# Side-chain replacements in a minibinder against an AAA+ ATPase domain-containing protein

The target is an AAA+ ATPase domain-containing protein from Paenibacillaceae.

Target sequence: MSRNLYIISGPPGVGKSTTSKLLVQTLDKSAYISGDAVSHFPVKGRGKPWLDKDTNDLTWKNISSLVKNLLDYKYDVVLDYVAFPEDIDGLMTELADYHVRIIYVVLMVDRQTIIRRDRLRAEEYQMKERSIILLDEFENHPDLRVDNKLCTNHFTEAQLPEIVSGIINNEKYRVK

Starting binder: MDNTAKAKWLREQLKRLYGYYYRSRGIPPDPEAIKAMLDAMTEEELSAELVKLVEFLENGGVLQ

Here is the predicted structure of the unmutated complex.
Amino acid sequence: MSRNLYIISGPPGVGKSTTSKLLVQTLDKSAYISGDAVSHFPVKGRGKPWLDKDTNDLTWKNISSLVKNLLDYKYDVVLDYVAFPEDIDGLMTELADYHVRIIYVVLMVDRQTIIRRDRLRAEEYQMKERSIILLDEFENHPDLRVDNKLCTNHFTEAQLPEIVSGIINNEKYRVK
Amino acid sequence: MDNTAKAKWLREQLKRLYGYYYRSRGIPPDPEAIKAMLDAMTEEELSAELVKLVEFLENGGVLQ
Repeated sequence: MSRNLYIISGPPGVGKSTTSKLLVQTLDKSAYISGDAVSHFPVKGRGKPWLDKDTNDLTWKNISSLVKNLLDYKYDVVLDYVAFPEDIDGLMTELADYHVRIIYVVLMVDRQTIIRRDRLRAEEYQMKERSIILLDEFENHPDLRVDNKLCTNHFTEAQLPEIVSGIINNEKYRVK
Repeated sequence: MDNTAKAKWLREQLKRLYGYYYRSRGIPPDPEAIKAMLDAMTEEELSAELVKLVEFLENGGVLQ
């Protein structure tokens, strides 16, 4: 039986967590990984993953190990994390011996929407300029295919099941 | 140019950030010029540049 790894990426505030949690609840036998949570396993001596290669590498090494364990136990896996195409390439290398379908979806909204959604978050969780920078990096990444982008500008929470169904069923998001 | 795994990773981060830097100022990025600039830096220079550029951009691109 083929297993699936879903990677739900995109800038902060785009709805990765909400989409990932409904996706994992929709799948028959599945597990959820928050990459942000994994990146905080170290407490003292932790660098920011976007500034510190060791923290970034450790986070991905731990994610890869968790994914392998879950696949070995016949779970589909949903990874919720800011992941660029080069991160996906690294993960595919780690999973080269696994018979797994890898689905890569980058959730996107326009700048107005990302700014508005960030401001609705509690101030201590607001990413402010970081959200705009990451949105730009995804929009202009030379190796990110249009087929892997999913624009959700005008989708309400009531439309989230349709978004999740599309992630499960549309082969354009598949990278492996 | 330094070809360590760390230097390569730093160049990938900086490539994306310099893309944002120029686009946010209405200037089309020049990928070849950015690459040439980053390739000329040592790993130590790349590391310092990453911290400085991230801090600058997260403060809305205002010089101190």

All structures and changes in binding described here are computed, and none has been confirmed by measurement.

1. R23->M + L57->I gives a far poorer predicted binder than the starting design. Binder R23 originally forms a salt bridge with target D136 and rests against N140, while binder L57 only grazes the target. The variant cannot be placed reliably, but methionine's inability to pair with an acid is a plausible cause.

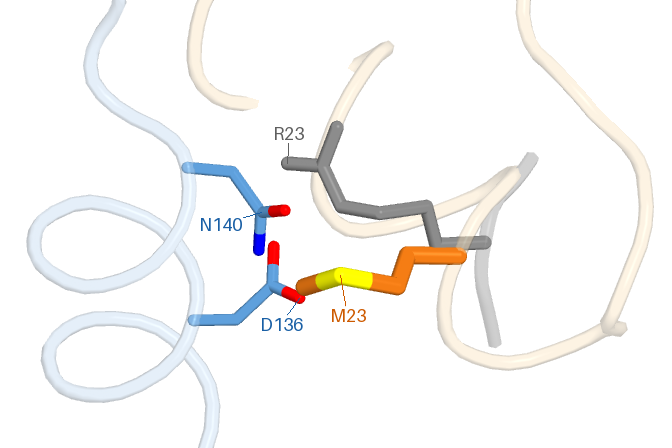
R23->M overlaid on the earlier pose, with the old side chain gray, the new one orange, and target D136 and N140 blue. Only one of the repeated predictions is pictured each time, with dashes for its possible hydrogen bonds; the text counts only contacts that most of the models share.

2. With E12->M + V54->N, the modelled interface improves, and this variant becomes the running best. Methionine lies against target E86, removing a close approach of two negative charges. Asparagine keeps valine's contact with target L51 and adds a hydrogen bond to R130. Either change may outweigh the loss of binder R16's salt bridge to target E137.

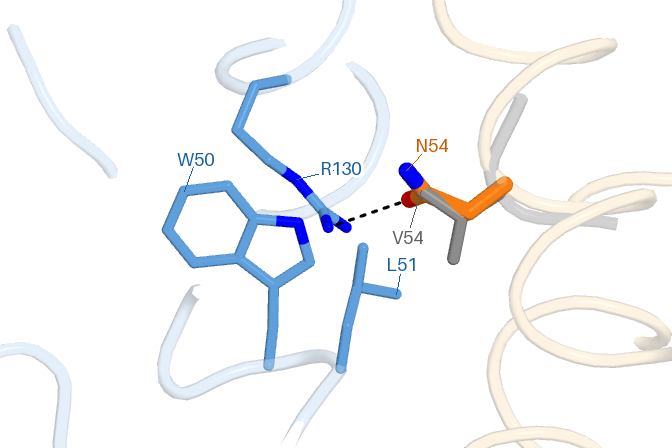
V54->N beside target W50, L51 and R130.

3. L17->Y + L57->D makes computed binding go down. Both leucines touch the target only lightly. Tyrosine adds a hydrogen bond to target R130, but aspartate brings a like charge near target E129. Binder N54 and E58 also lose their hydrogen bond and salt bridge to R130, costs that new contacts elsewhere apparently do not repay.

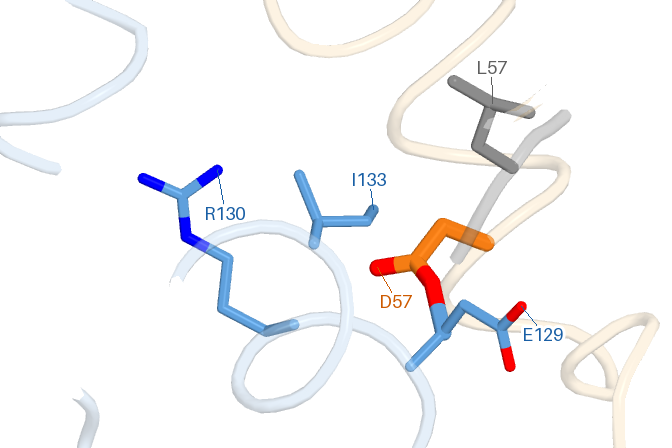
L57->D among target E129, R130 and I133.

4. A36->E + N54->V is a poorer predicted binder than the running best. Binder position 36 has no lasting target contact. Valine still meets target L51 but cannot hydrogen-bond to R130, and binder E58 loses its bridge there, although R16 regains target E137. Since M12 remains, this reversal suggests that asparagine itself contributes.

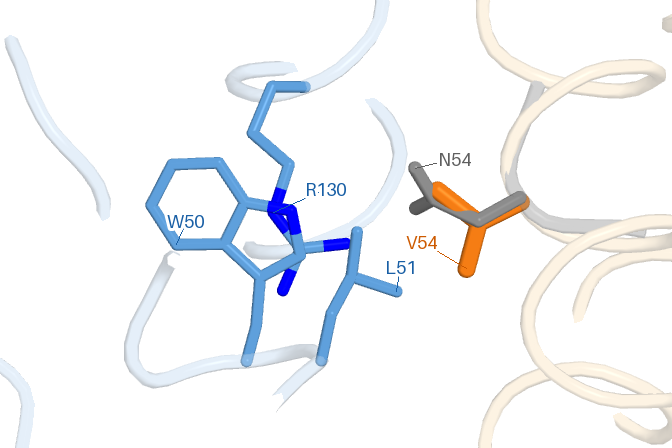
N54->V with target W50, L51 and R130.

5. Under Q13->K + E44->A, computed binding goes up, and both replacements are carried forward. Glutamine only brushes target W50, whereas lysine lies against it, its long hydrocarbon stem being a reasonable partner for an aromatic ring. Binder R16 exchanges contact with target F84 for a hydrogen bond to H141. Position 44 stays off the interface, but the two contributions are not separated.

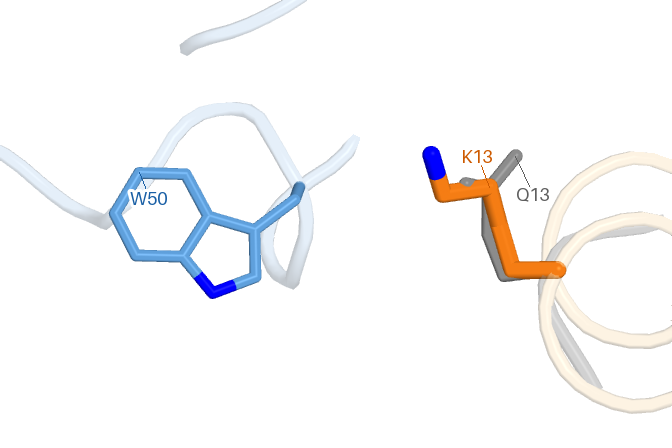
Q13->K next to target W50.

6. With R16->Y + Y20->K, the modelled interface deteriorates sharply. In the running best, binder R16 pairs with target E86 and bonds to H141, while binder Y20 hydrogen-bonds to target E129 and covers I132, I133 and D136. No dependable arrangement emerges for the variant; presumably the charge and the ring cannot trade places.

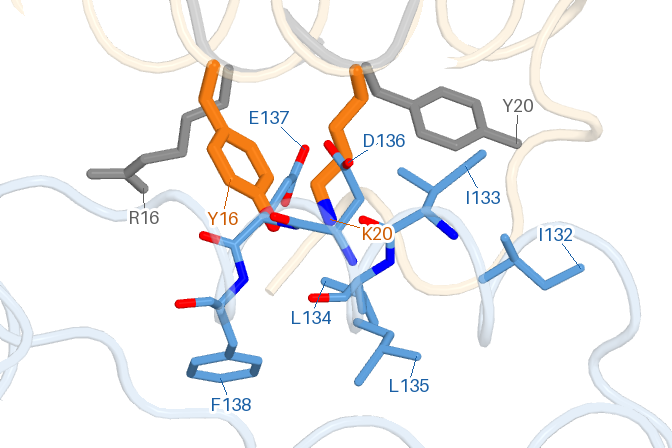
R16->Y + Y20->K overlaid on the earlier pose, along target I132 through F138.

7. R23->N + E58->Y yields a much poorer predicted binder. The short, neutral asparagine holds neither target D136 nor N140. Tyrosine leans on target R130 but gives up glutamate's charge pairing. Two salt bridges disappear together, and either loss could matter.

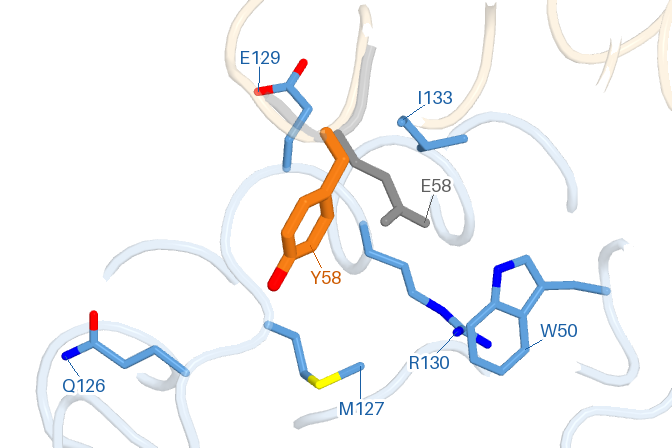
E58->Y near target W50, E129, R130 and I133.

8. K6->R + N54->D leaves computed binding about level, so the running best stands. Arginine keeps the contact with target K53 and adds a salt bridge to target D54. The binder's new aspartate turns the hydrogen bond with target R130 into a salt bridge. The cost of stripping water from charges may offset these pairings.

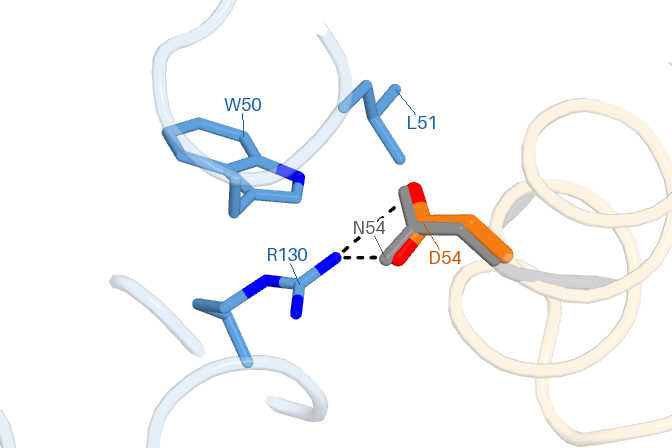
N54->D beside target W50, L51 and R130.

9. After N54->S + L57->V, the modelled interface deteriorates. Serine scarcely reaches target W50 and L51 and loses the hydrogen bond to R130. Valine sits more firmly on target I133 than leucine does, which seems insufficient compensation.

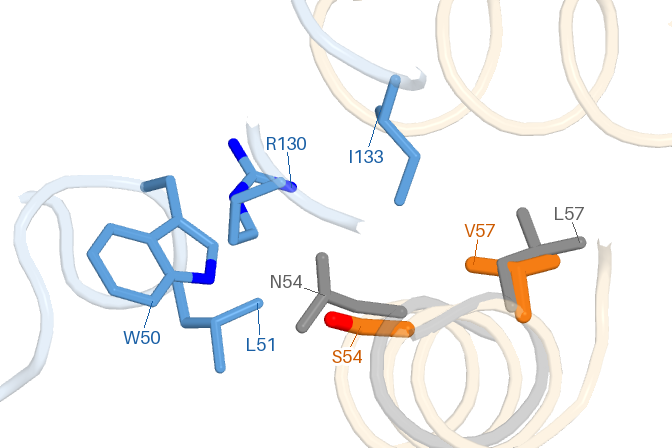
N54->S + L57->V with target W50, L51, R130 and I133.

10. For K6->D + N54->F, computed binding goes down. Aspartate gains a salt bridge with target K53, and phenylalanine lies against target W50 and L51. The ring cannot hydrogen-bond to target R130, however, hinting that extra nonpolar surface is no substitute for that link.

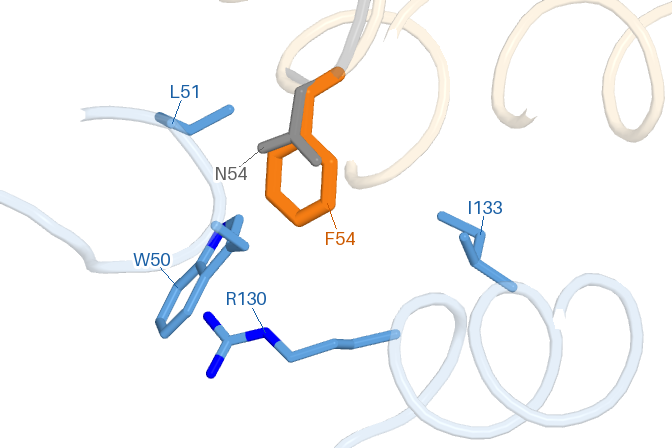
N54->F among target W50, L51, R130 and I133.

11. The variant K6->E + R23->M is a far poorer predicted binder. Glutamate still touches target K53 but approaches the like charge of target D54. Methionine loses arginine's hold on target D136 and N140. Repulsion may contribute, though another large decline on replacing R23 points toward that arginine.

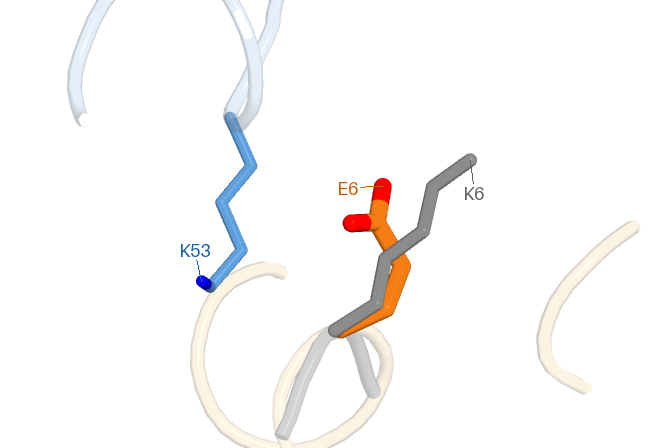
K6->E next to target K53.

12. With L50->M + N54->D, the modelled interface deteriorates. Methionine meets target L51 as leucine does, and aspartate again pairs with target R130, so the contacts do not explain the decline. Comparison with variant 8 casts suspicion on methionine, although K6->R could have masked a cost of aspartate there.

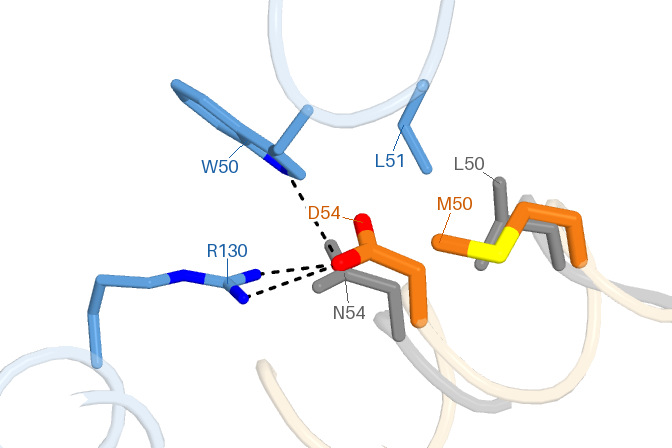
L50->M + N54->D beside target W50, L51 and R130.

13. L10->F + M37->K gives a better predicted binder and becomes the running best. Neither original residue steadily contacts the target; phenylalanine now just reaches target L51, while lysine stays clear. Binder K6 gains a salt bridge with target D54, and binder W9 gains contact with target W50. The benefit may be indirect, through a small shift in how the first helix sits.

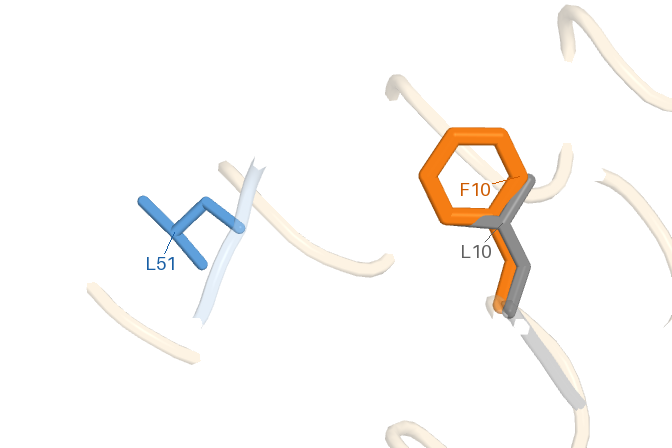
L10->F near target L51.

14. K35->E + S47->K leaves the modelled interface essentially unchanged and is not kept. Binder position 35 makes no steady contact with either charge. Lysine at 47 comes within reach of target D52, but only marginally and without a salt bridge.

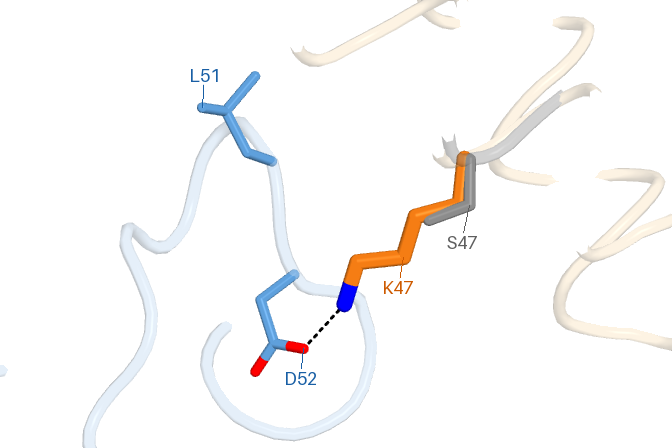
S47->K with target L51 and D52.

15. With K35->E + L63->P, computed binding holds about steady, and the running best remains. Position 35 in the binder's second helix and position 63 in its terminal loop have no lasting target contact before or after, which probably explains their tolerance.

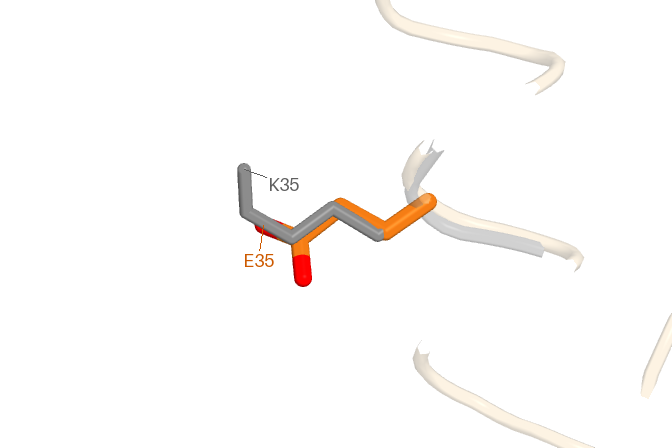
K35->E, with no target residue close enough to draw.

16. R23->S + L50->A sends computed binding far down. Serine retains only a faint touch on target D136 in place of the salt bridge, and alanine hardly reaches target L51. Shortening both side chains probably loosens two separate parts of the interface.

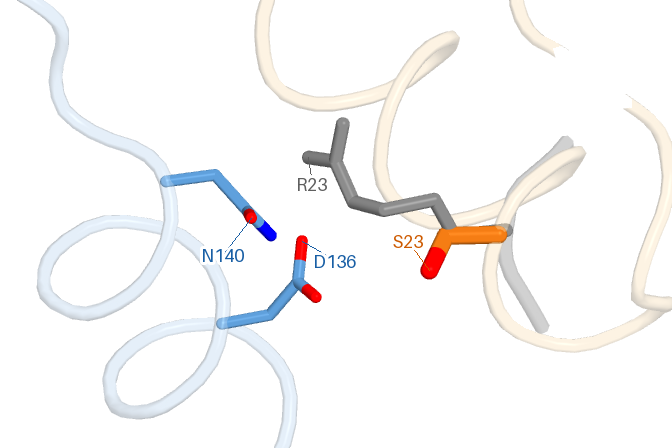
R23->S beside target D136 and N140.

17. Under K13->I + L17->Y, the modelled interface deteriorates greatly. Isoleucine largely gives up lysine's contact with target W50, and binder R16 trades its bond to target H141 for contact with F84. Tyrosine hydrogen-bonds to target R130 and meets I133 and E137, yet accompanies a decline as in variant 3. Its bulk may disturb neighbouring interactions.

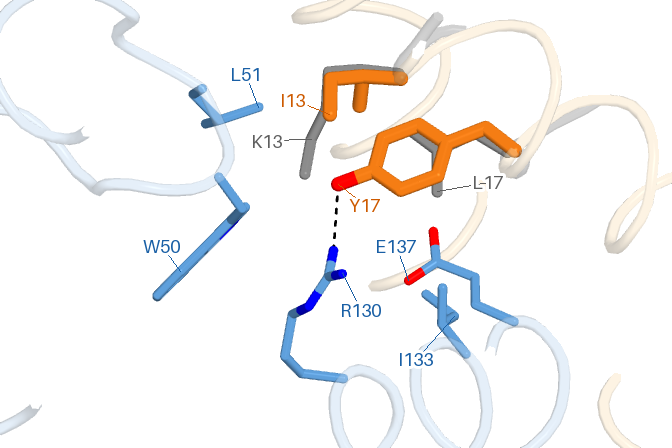
K13->I + L17->Y among target W50, L51, R130, I133 and E137.

18. A5->V + R23->E makes a much poorer predicted binder. Valine sits more fully against target K53, and binder K13 leaves target W50, joining R16 in pairing with target E137. Glutamate finds target R111 but places a negative charge beside D136, arginine's former partner. The new salt bridges apparently cannot make up for what is lost.

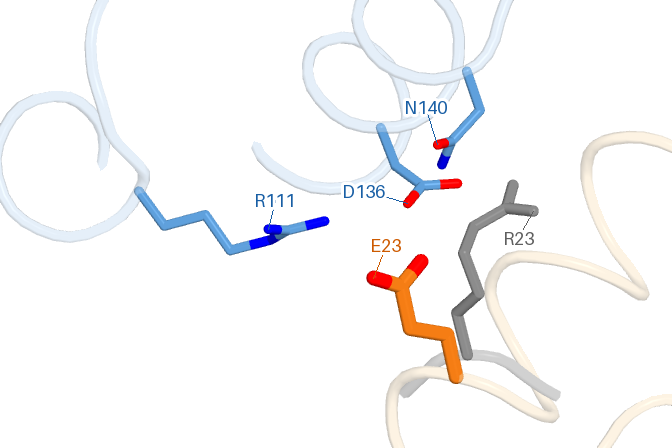
R23->E with target R111, D136 and N140.

The best design overall is variant 13, a far better predicted binder than the start. It carries L10->F + E12->M + Q13->K + M37->K + E44->A + V54->N.

Final binder: MDNTAKAKWFRMKLKRLYGYYYRSRGIPPDPEAIKAKLDAMTEAELSAELVKLNEFLENGGVLQ

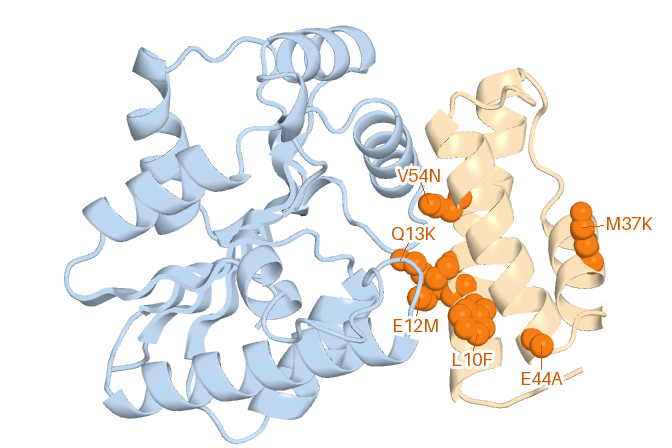
The final complex, with the target pale blue, the binder pale orange, and side chains that differ from the start as orange spheres.

The predictions favor a binder whose first helix presents arginines to the target's acids: R23 to D136, and R16 to E86. Every variant lacking R23 fares far worse, though each carries a second replacement. Between the arginines, binder Y20 supplies a ring for target I132 and I133 and a hydrogen bond for E129. Neutral M12 avoids repelling target E86.

Around target W50 and L51, the models favor the substantial side chains of binder W9, K13 and L50, with F10 nearby and K6 pairing with target D54. At binder position 54, asparagine both touches target L51 and bonds to R130, which binder E58 also holds; aspartate makes similar contacts without a predicted gain.

The same predictions argue against neutralizing or reversing R23, exchanging R16 and Y20, or placing valine, serine or phenylalanine at binder position 54. Tyrosine at 17, a shortened side chain at 50 and acids facing target acids also accompany declines. Because the replacements come in pairs, these preferences are inferences, but preserving the established partners appears to matter more than adding contacts.